Reading a minibinder's interface with an RnfH family protein

The target, an RnfH family protein: MDKQFMQRIKIELCYALPNASPVLIPLLVESGTKPQQVMAYLSAPQLNDVQSLLQNHSVWAVFGKKKNADYCLLEGDRLELCRPLIADPMSARRLRAKREHKSGKM

The starting design, a 79-residue minibinder: DEEDEFDDEYPLVPIQARALDYIRKAGDDRALKRRALRRIKRLYRKVVELEREDPGDEDVKTAKRNLRALIERLEEELR

Computed backbone of the complex, before any changes:
Amino acid sequence: MDKQFMQRIKIELCYALPNASPVLIPLLVESGTKPQQVMAYLSAPQLNDVQSLLQNHSVWAVFGKKKNADYCLLEGDRLELCRPLIADPMSARRLRAKREHKSGKM
Amino acid sequence: DEEDEFDDEYPLVPIQARALDYIRKAGDDRALKRRALRRIKRLYRKVVELEREDPGDEDVKTAKRNLRALIERLEEELR
Repeated sequence: MDKQFMQRIKIELCYALPNASPVLIPLLVESGTKPQQVMAYLSAPQLNDVQSLLQNHSVWAVFGKKKNADYCLLEGDRLELCRPLIADPMSARRLRAKREHKSGKM
Repeated sequence: DEEDEFDDEYPLVPIQARALDYIRKAGDDRALKRRALRRIKRLYRKVVELEREDPGDEDVKTAKRNLRALIERLEEELR
């Protein structure tokens, strides 16, 4: 059973259900695991939570930076499942423009 | 070493996760707890700014409440 010798890495999964405190779940996953594949390591209640958040358009991030589906997790990563703010993308762009005004032209 | 590096469309979970990480790394060290407190207060102000831009968002309200609770806990521990 040669594939039984695959390397494992330690990560954390973080998410928050509506009106709930965030949770941090330590996980041991196979090296090369991508964000979506982390779902295979979850308990039934945790899997249900994550599936609900994904159905509501949550996206994967690592240390606060959005990651695409092809990102391979690294030892020590904190994988985060993030719900988009209801405000449209134009609101986010305006916030960025306000910061540029205060810090000067880029 | 800037603490404000968040994706503006998806900031709430990463903000809260970072606050929890500051607390975990501080452990029982009072100097590190004071540093964590300052940093979490900065995160709290970021969430207040987000609330101002989207006042009805329930997840923003929840994040604000969660950060306030962490601040109060740290302040009590440092008393």

The site spans target strands bearing Cys14, Val59 and Cys82, edged by charged Glu12, Arg78 and Glu80. Beside them lie two target loops, Ala16 to Pro22 and Arg83 to Ala87, the second leading toward a helix. All structures and outcomes here come from computer predictions of the interface, not from measurements. Each step edits the parent sequence, the best binder so far.

What does Glu5Asp/Thr62Ile do? It is predicted to stabilize the complex and becomes the parent sequence. The shorter Asp5 keeps the salt bridge to target Lys65, while the more hydrophobic Ile62 reaches target Ala20 as well as Asn19. Binder Arg18 also gains a hydrogen bond to the backbone of target Phe63. Either edit could be responsible.

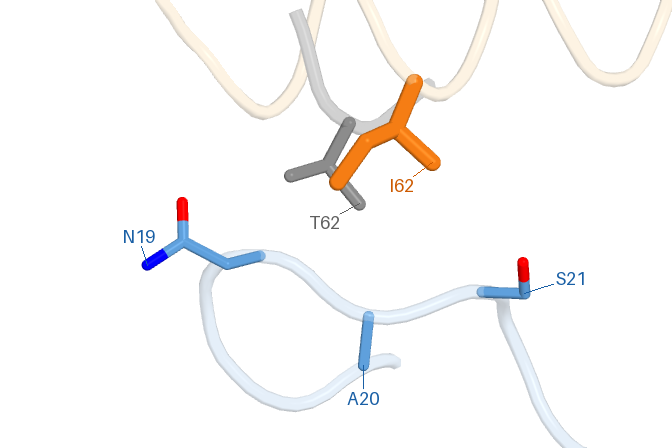
Thr62Ile, with the old side chain gray, the new one orange, and target Asn19, Ala20 and Ser21 blue. The close-ups each come from a single predicted structure, whose polar contacts are dashed; the text goes by what most predictions agree on, which may be fewer bonds.

How does Glu53Tyr/Asp57Arg fare? It comes out behind in the prediction and is dropped. Position 53 trades target Ala87 for Leu95. Arg57 hydrogen-bonds to the target backbone at Pro84 and Leu85, but the aspartate's salt bridge to target Arg83 is gone. A long, positive side chain may be unwelcome near that arginine.

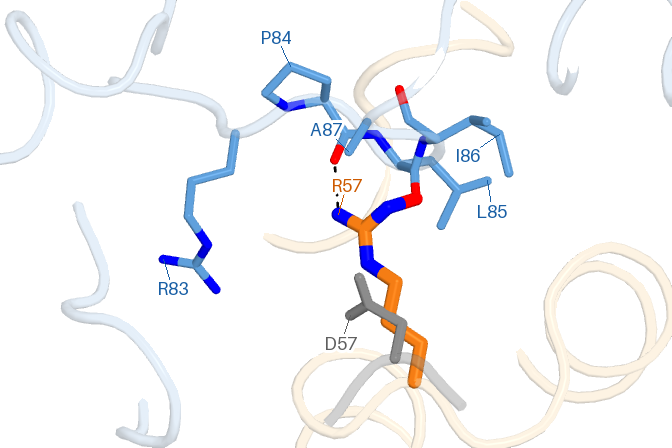
Asp57Arg beside the target stretch from Arg83 to Ala87.

What follows from Asp54Tyr/Glu76Arg? Predicted binding is stronger, and both edits are kept. Asp54 has no steady partner, whereas the tyrosine lies against target Leu85 and Leu95, a plausible home for an aromatic ring. Binder Asp57 also gains a hydrogen bond to the backbone of target Ile86. Position 76 makes no lasting contact in either form, though its contribution cannot be excluded.

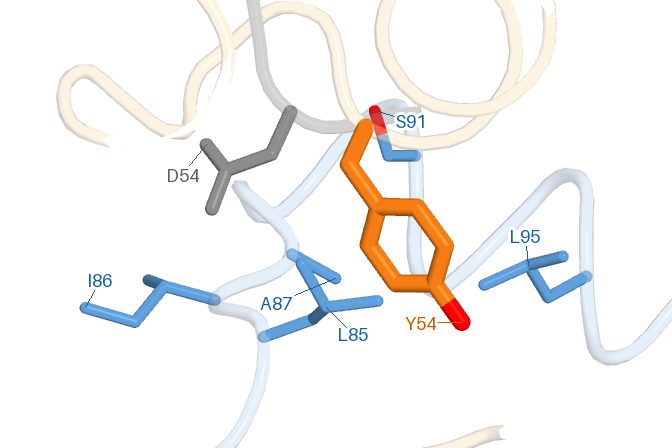
Asp54Tyr with target Leu85, Ile86, Ala87 and Leu95.

Where does Arg24Tyr/Ile62Lys lead? It is predicted to destabilize the complex, so the parent sequence stays. Tyr24 gives up the salt bridge to target Glu12 and finds nothing in return. Lys62 still meets target Asn19 and adds Ala20. The lost charge pair is the more visible cost, but the lysine may share the blame.

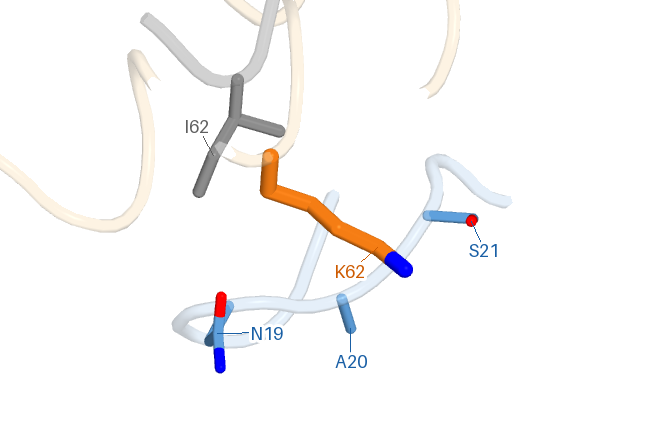
Ile62Lys next to target Asn19, Ala20 and Ser21.

What about Glu9Lys/Asp57Asn? This pair comes out ahead in the prediction and is carried forward. Position 9 keeps its hydrogen bond to target Leu85, which uses only backbone atoms. Asn57 loses the bond to target Ile86 and merely grazes the loop, while binder Leu50 and Ile62 regain target Leu85 and Ala20, respectively. These contacts do not clearly explain the gain.

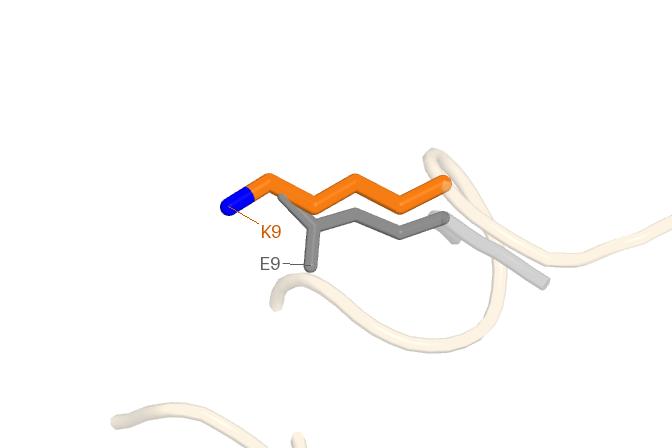
Glu9Lys, with no target residue close enough to be drawn.

How does the complex respond to Phe6Trp/Asn66Lys? Predicted binding is weaker, and neither edit stays. Phe6 nestles among target Val59, Ala61, Lys66 and Cys82, but tryptophan rests only against target Gly64, suggesting that the larger ring does not fit this patch. Binder position 66 hydrogen-bonds to target Ser21 with either side chain.

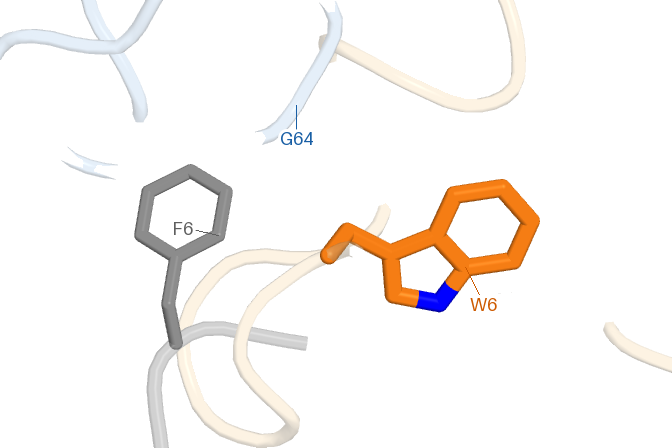
Phe6Trp near target Gly64, with the old binder laid onto the new pose.

What happens with Tyr54Asn/Ile62Thr? The prediction is about level, leaving the parent sequence in place. Asn54 retains target Leu85 but lets go of Ile86, Ala87 and Leu95, while Thr62 keeps target Asn19 and Ala20. The earlier gain with Tyr54 may therefore owe as much to removing aspartate as to adding a ring.

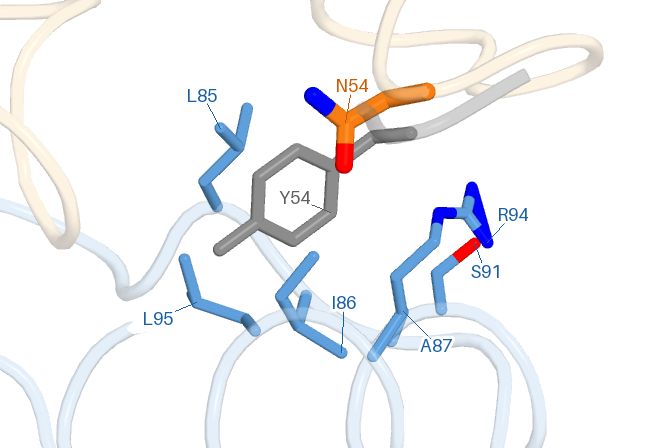
Tyr54Asn with target Leu85, Ile86, Ala87 and Leu95.

What does Pro14Glu/Arg18Glu bring? It is predicted to destabilize the complex and is set aside. Pro14 fits against target Gly64, Glu80 and Cys82. Glutamate there forms a salt bridge with target Arg78 but also sits close to the negative Glu80, and the binder shifts its pose. Repulsion and the loss of proline's compact shape are plausible causes. Position 18 only skims the target before and after.

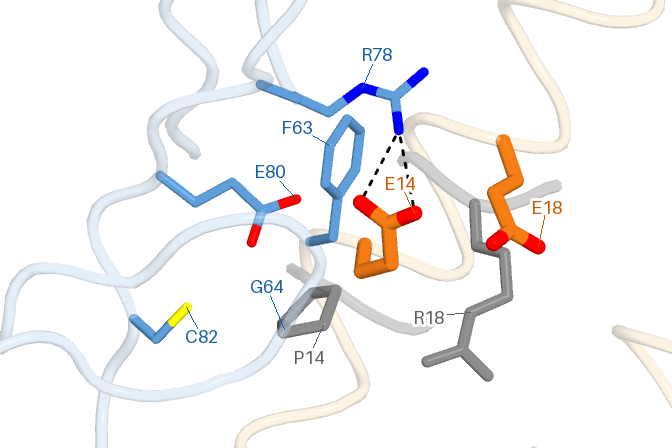
Pro14Glu/Arg18Glu among target Phe63, Gly64, Arg78, Glu80 and Cys82.

And Arg18Glu/Val60Ile? Predicted binding hardly changes, so the parent sequence stands. Glu18 just brushes target Arg78, and Ile60 makes fuller contact with target Leu85 as binder Leu50 loses it. Since Arg18Glu is tolerated here, Pro14Glu is the likelier cause of the previous setback.

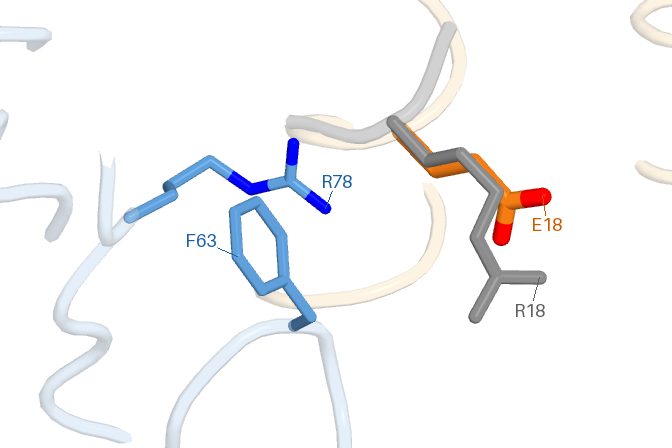
Arg18Glu beside target Phe63 and Arg78.

How does Tyr10Leu/Leu20Asn compare? It comes out roughly even and is not adopted. Leu10 covers much of the tyrosine's patch, including target Val59, Cys82 and Pro84, so an aliphatic side chain may suffice. Asn20 loses target Leu24, and binder Asp21 loses its salt bridge to target Arg78, with no evident net cost.

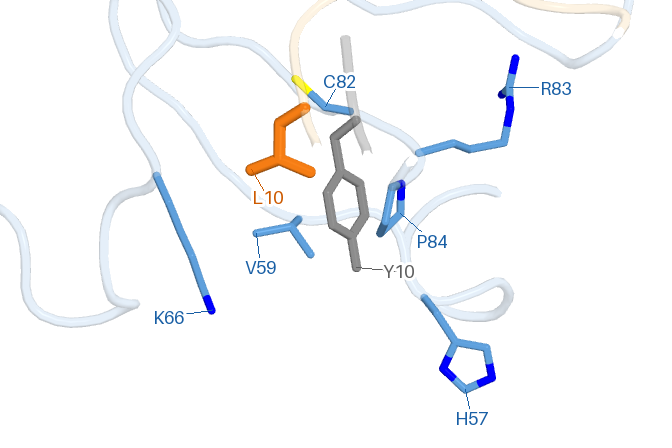
Tyr10Leu with target Val59, Lys66, Cys82 and Pro84.

What is the effect of Gln16Glu/Glu53Arg? Predicted stability stays about the same, as does the parent sequence. Position 16 remains against target Pro22. Arg53 gives up the glutamate's contact with target Leu95 and its salt bridge to target Lys98, which suggests these links to the helix contribute little.

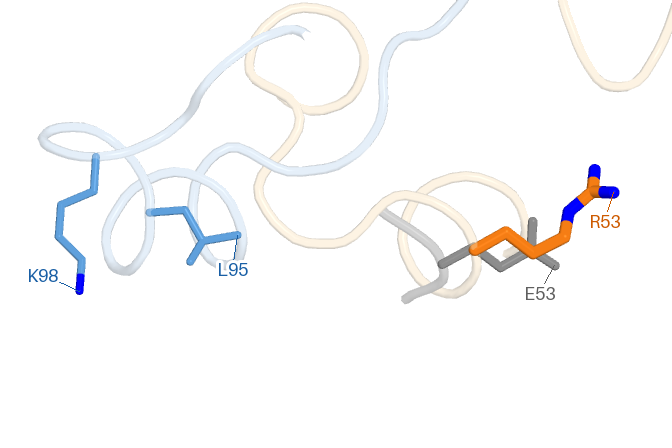
Glu53Arg near target Leu95 and Lys98.

Where does Glu3Leu/Asp59Ala land? It falls far behind in the prediction and is discarded. Position 3 has no steady target contact either way. Asp59, however, forms a salt bridge with target Arg83 and a hydrogen bond to the backbone of target Asn19, tying the binder to both loops. Alanine can do neither, which probably explains the large loss.

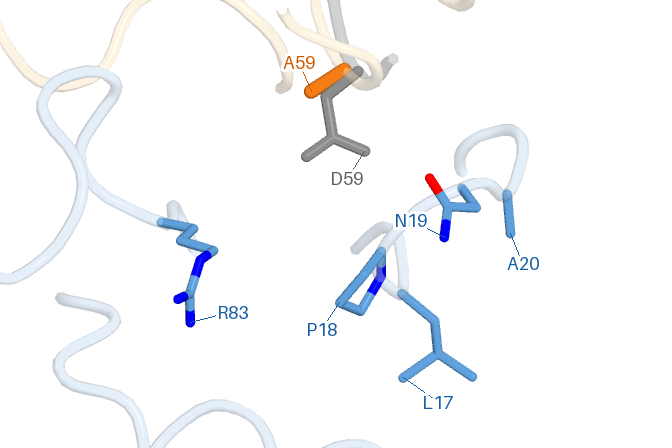
Asp59Ala with target Leu17 to Ala20 and Arg83.

What comes of Tyr54Phe/Asp59Thr? Predicted binding is weaker, and the parent sequence is retained. Phe54 keeps target Leu85 and meets Ser91, but loses Ile86, Ala87 and Leu95. Thr59 hydrogen-bonds to target Arg83, without the charge pairing or the bond to target Asn19. A neutral hydroxyl may be only a partial substitute for a carboxylate, though both edits could contribute.

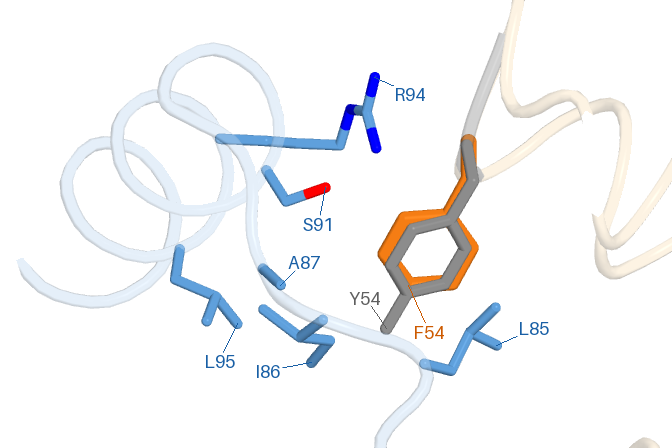
Tyr54Phe with target Leu85, Ala87, Ser91 and Leu95.

How about Glu2Asp/Arg18Asn? The prediction barely moves, and the edits are not kept. Position 2 has no steady partner before or after. Asn18 turns a glancing contact with target Arg78 into a hydrogen bond, a reminder that a new bond need not bring a net gain.

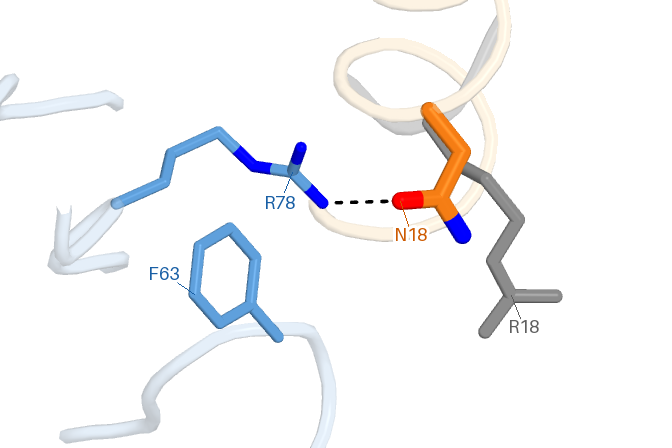
Arg18Asn beside target Phe63 and Arg78.

What does Pro14Ser/Tyr54Asp do to the complex? It is predicted to destabilize it, and the pair is dropped. Ser14 hydrogen-bonds to target Glu80 but lacks proline's fit against target Gly64 and Cys82. Asp54 leaves target Leu85, Ala87 and Leu95 and scarcely reaches Ile86. Both edits sacrifice nonpolar contact, and either could account for the result.

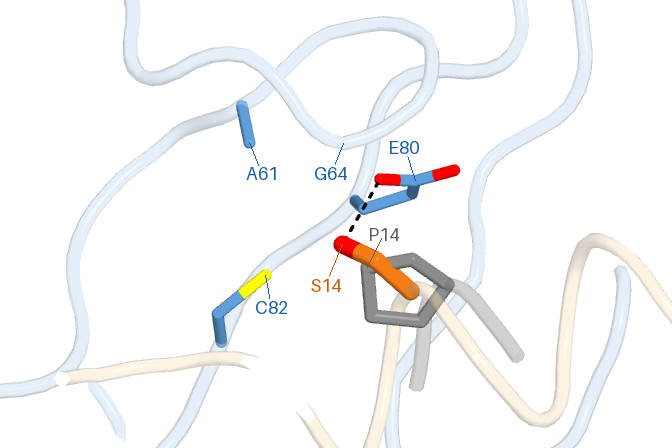
Pro14Ser with target Ala61, Gly64, Glu80 and Cys82.

How does Glu2Asp/Pro11Ala turn out? Predicted binding is essentially unchanged, and the parent sequence holds. Asp2 again finds no partner. Ala11 loses proline's contact with target Leu85, and binder Leu50 also parts from that leucine, so neither contact appears essential.

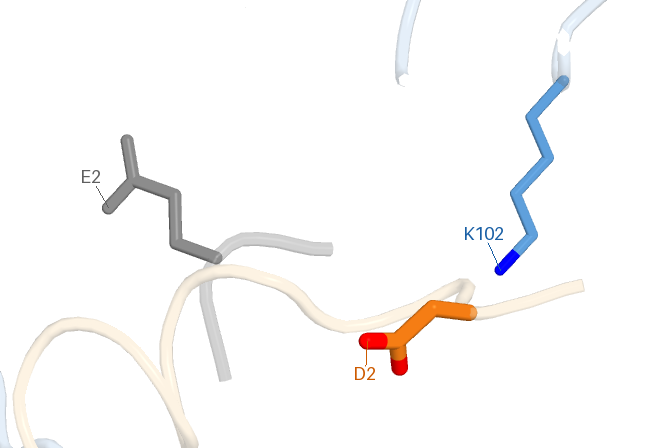
Glu2Asp and target Lys102, with the old binder laid onto the new pose.

What results from Asp7Ser/Asp59Ile? Predicted binding is much weaker, and the step is rejected. Position 7 only grazes target Gly64 in either form. Ile59 leans against target Arg83 and Leu85, but the salt bridge and the bond to target Asn19 are gone. Nonpolar contact apparently cannot replace the aspartate's polar interactions.

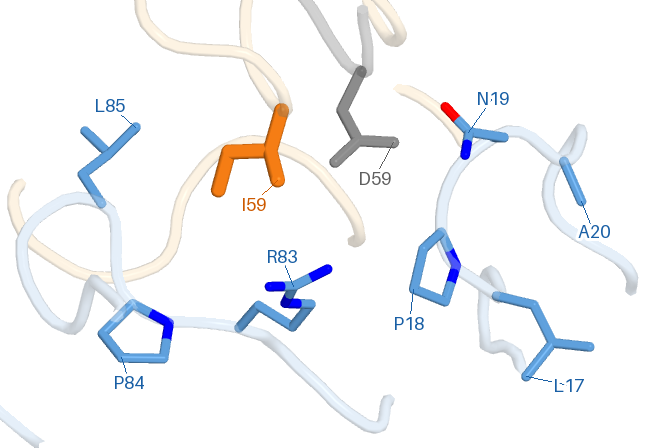
Asp59Ile with target Asn19, Arg83, Pro84 and Leu85.

The best design overall carries Glu5Asp/Glu9Lys/Asp54Tyr/Asp57Asn/Thr62Ile/Glu76Arg. It comes out far ahead of the start in the prediction, with a confidently modelled interface. Its sequence is: DEEDDFDDKYPLVPIQARALDYIRKAGDDRALKRRALRRIKRLYRKVVELEREYPGNEDVKIAKRNLRALIERLERELR

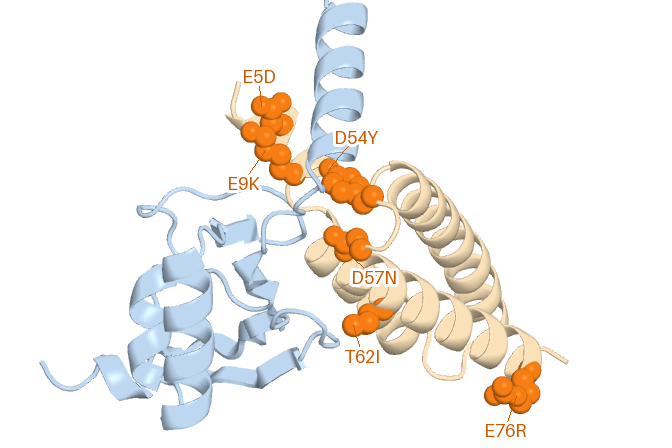
The final complex, with the target pale blue, the binder pale orange and the side chains that differ from the start as orange spheres.

The predictions most clearly favor an aspartate at binder position 59, linking target Arg83 and the Asn19 backbone. Every step that replaces it falls behind, far behind with alanine or isoleucine. They also favor a compact Pro14 against target Gly64, Glu80 and Cys82, Phe6 on the patch around target Val59, and probably Arg24 opposite target Glu12. Because edits come in pairs, these assignments remain inferences.

Along the target's Leu85 loop, the predictions lean toward uncharged binder side chains with a polar group: tyrosine or asparagine at 54, and asparagine at 57. Binder positions 10, 11, 16, 18 and 20 tolerate the changes tried, at least in some pairings. The binder choices to avoid, as modelled, are losing the carboxylate at 59, glutamate or serine at 14, tryptophan at 6, tyrosine at 24, aspartate at 54 and arginine at 57.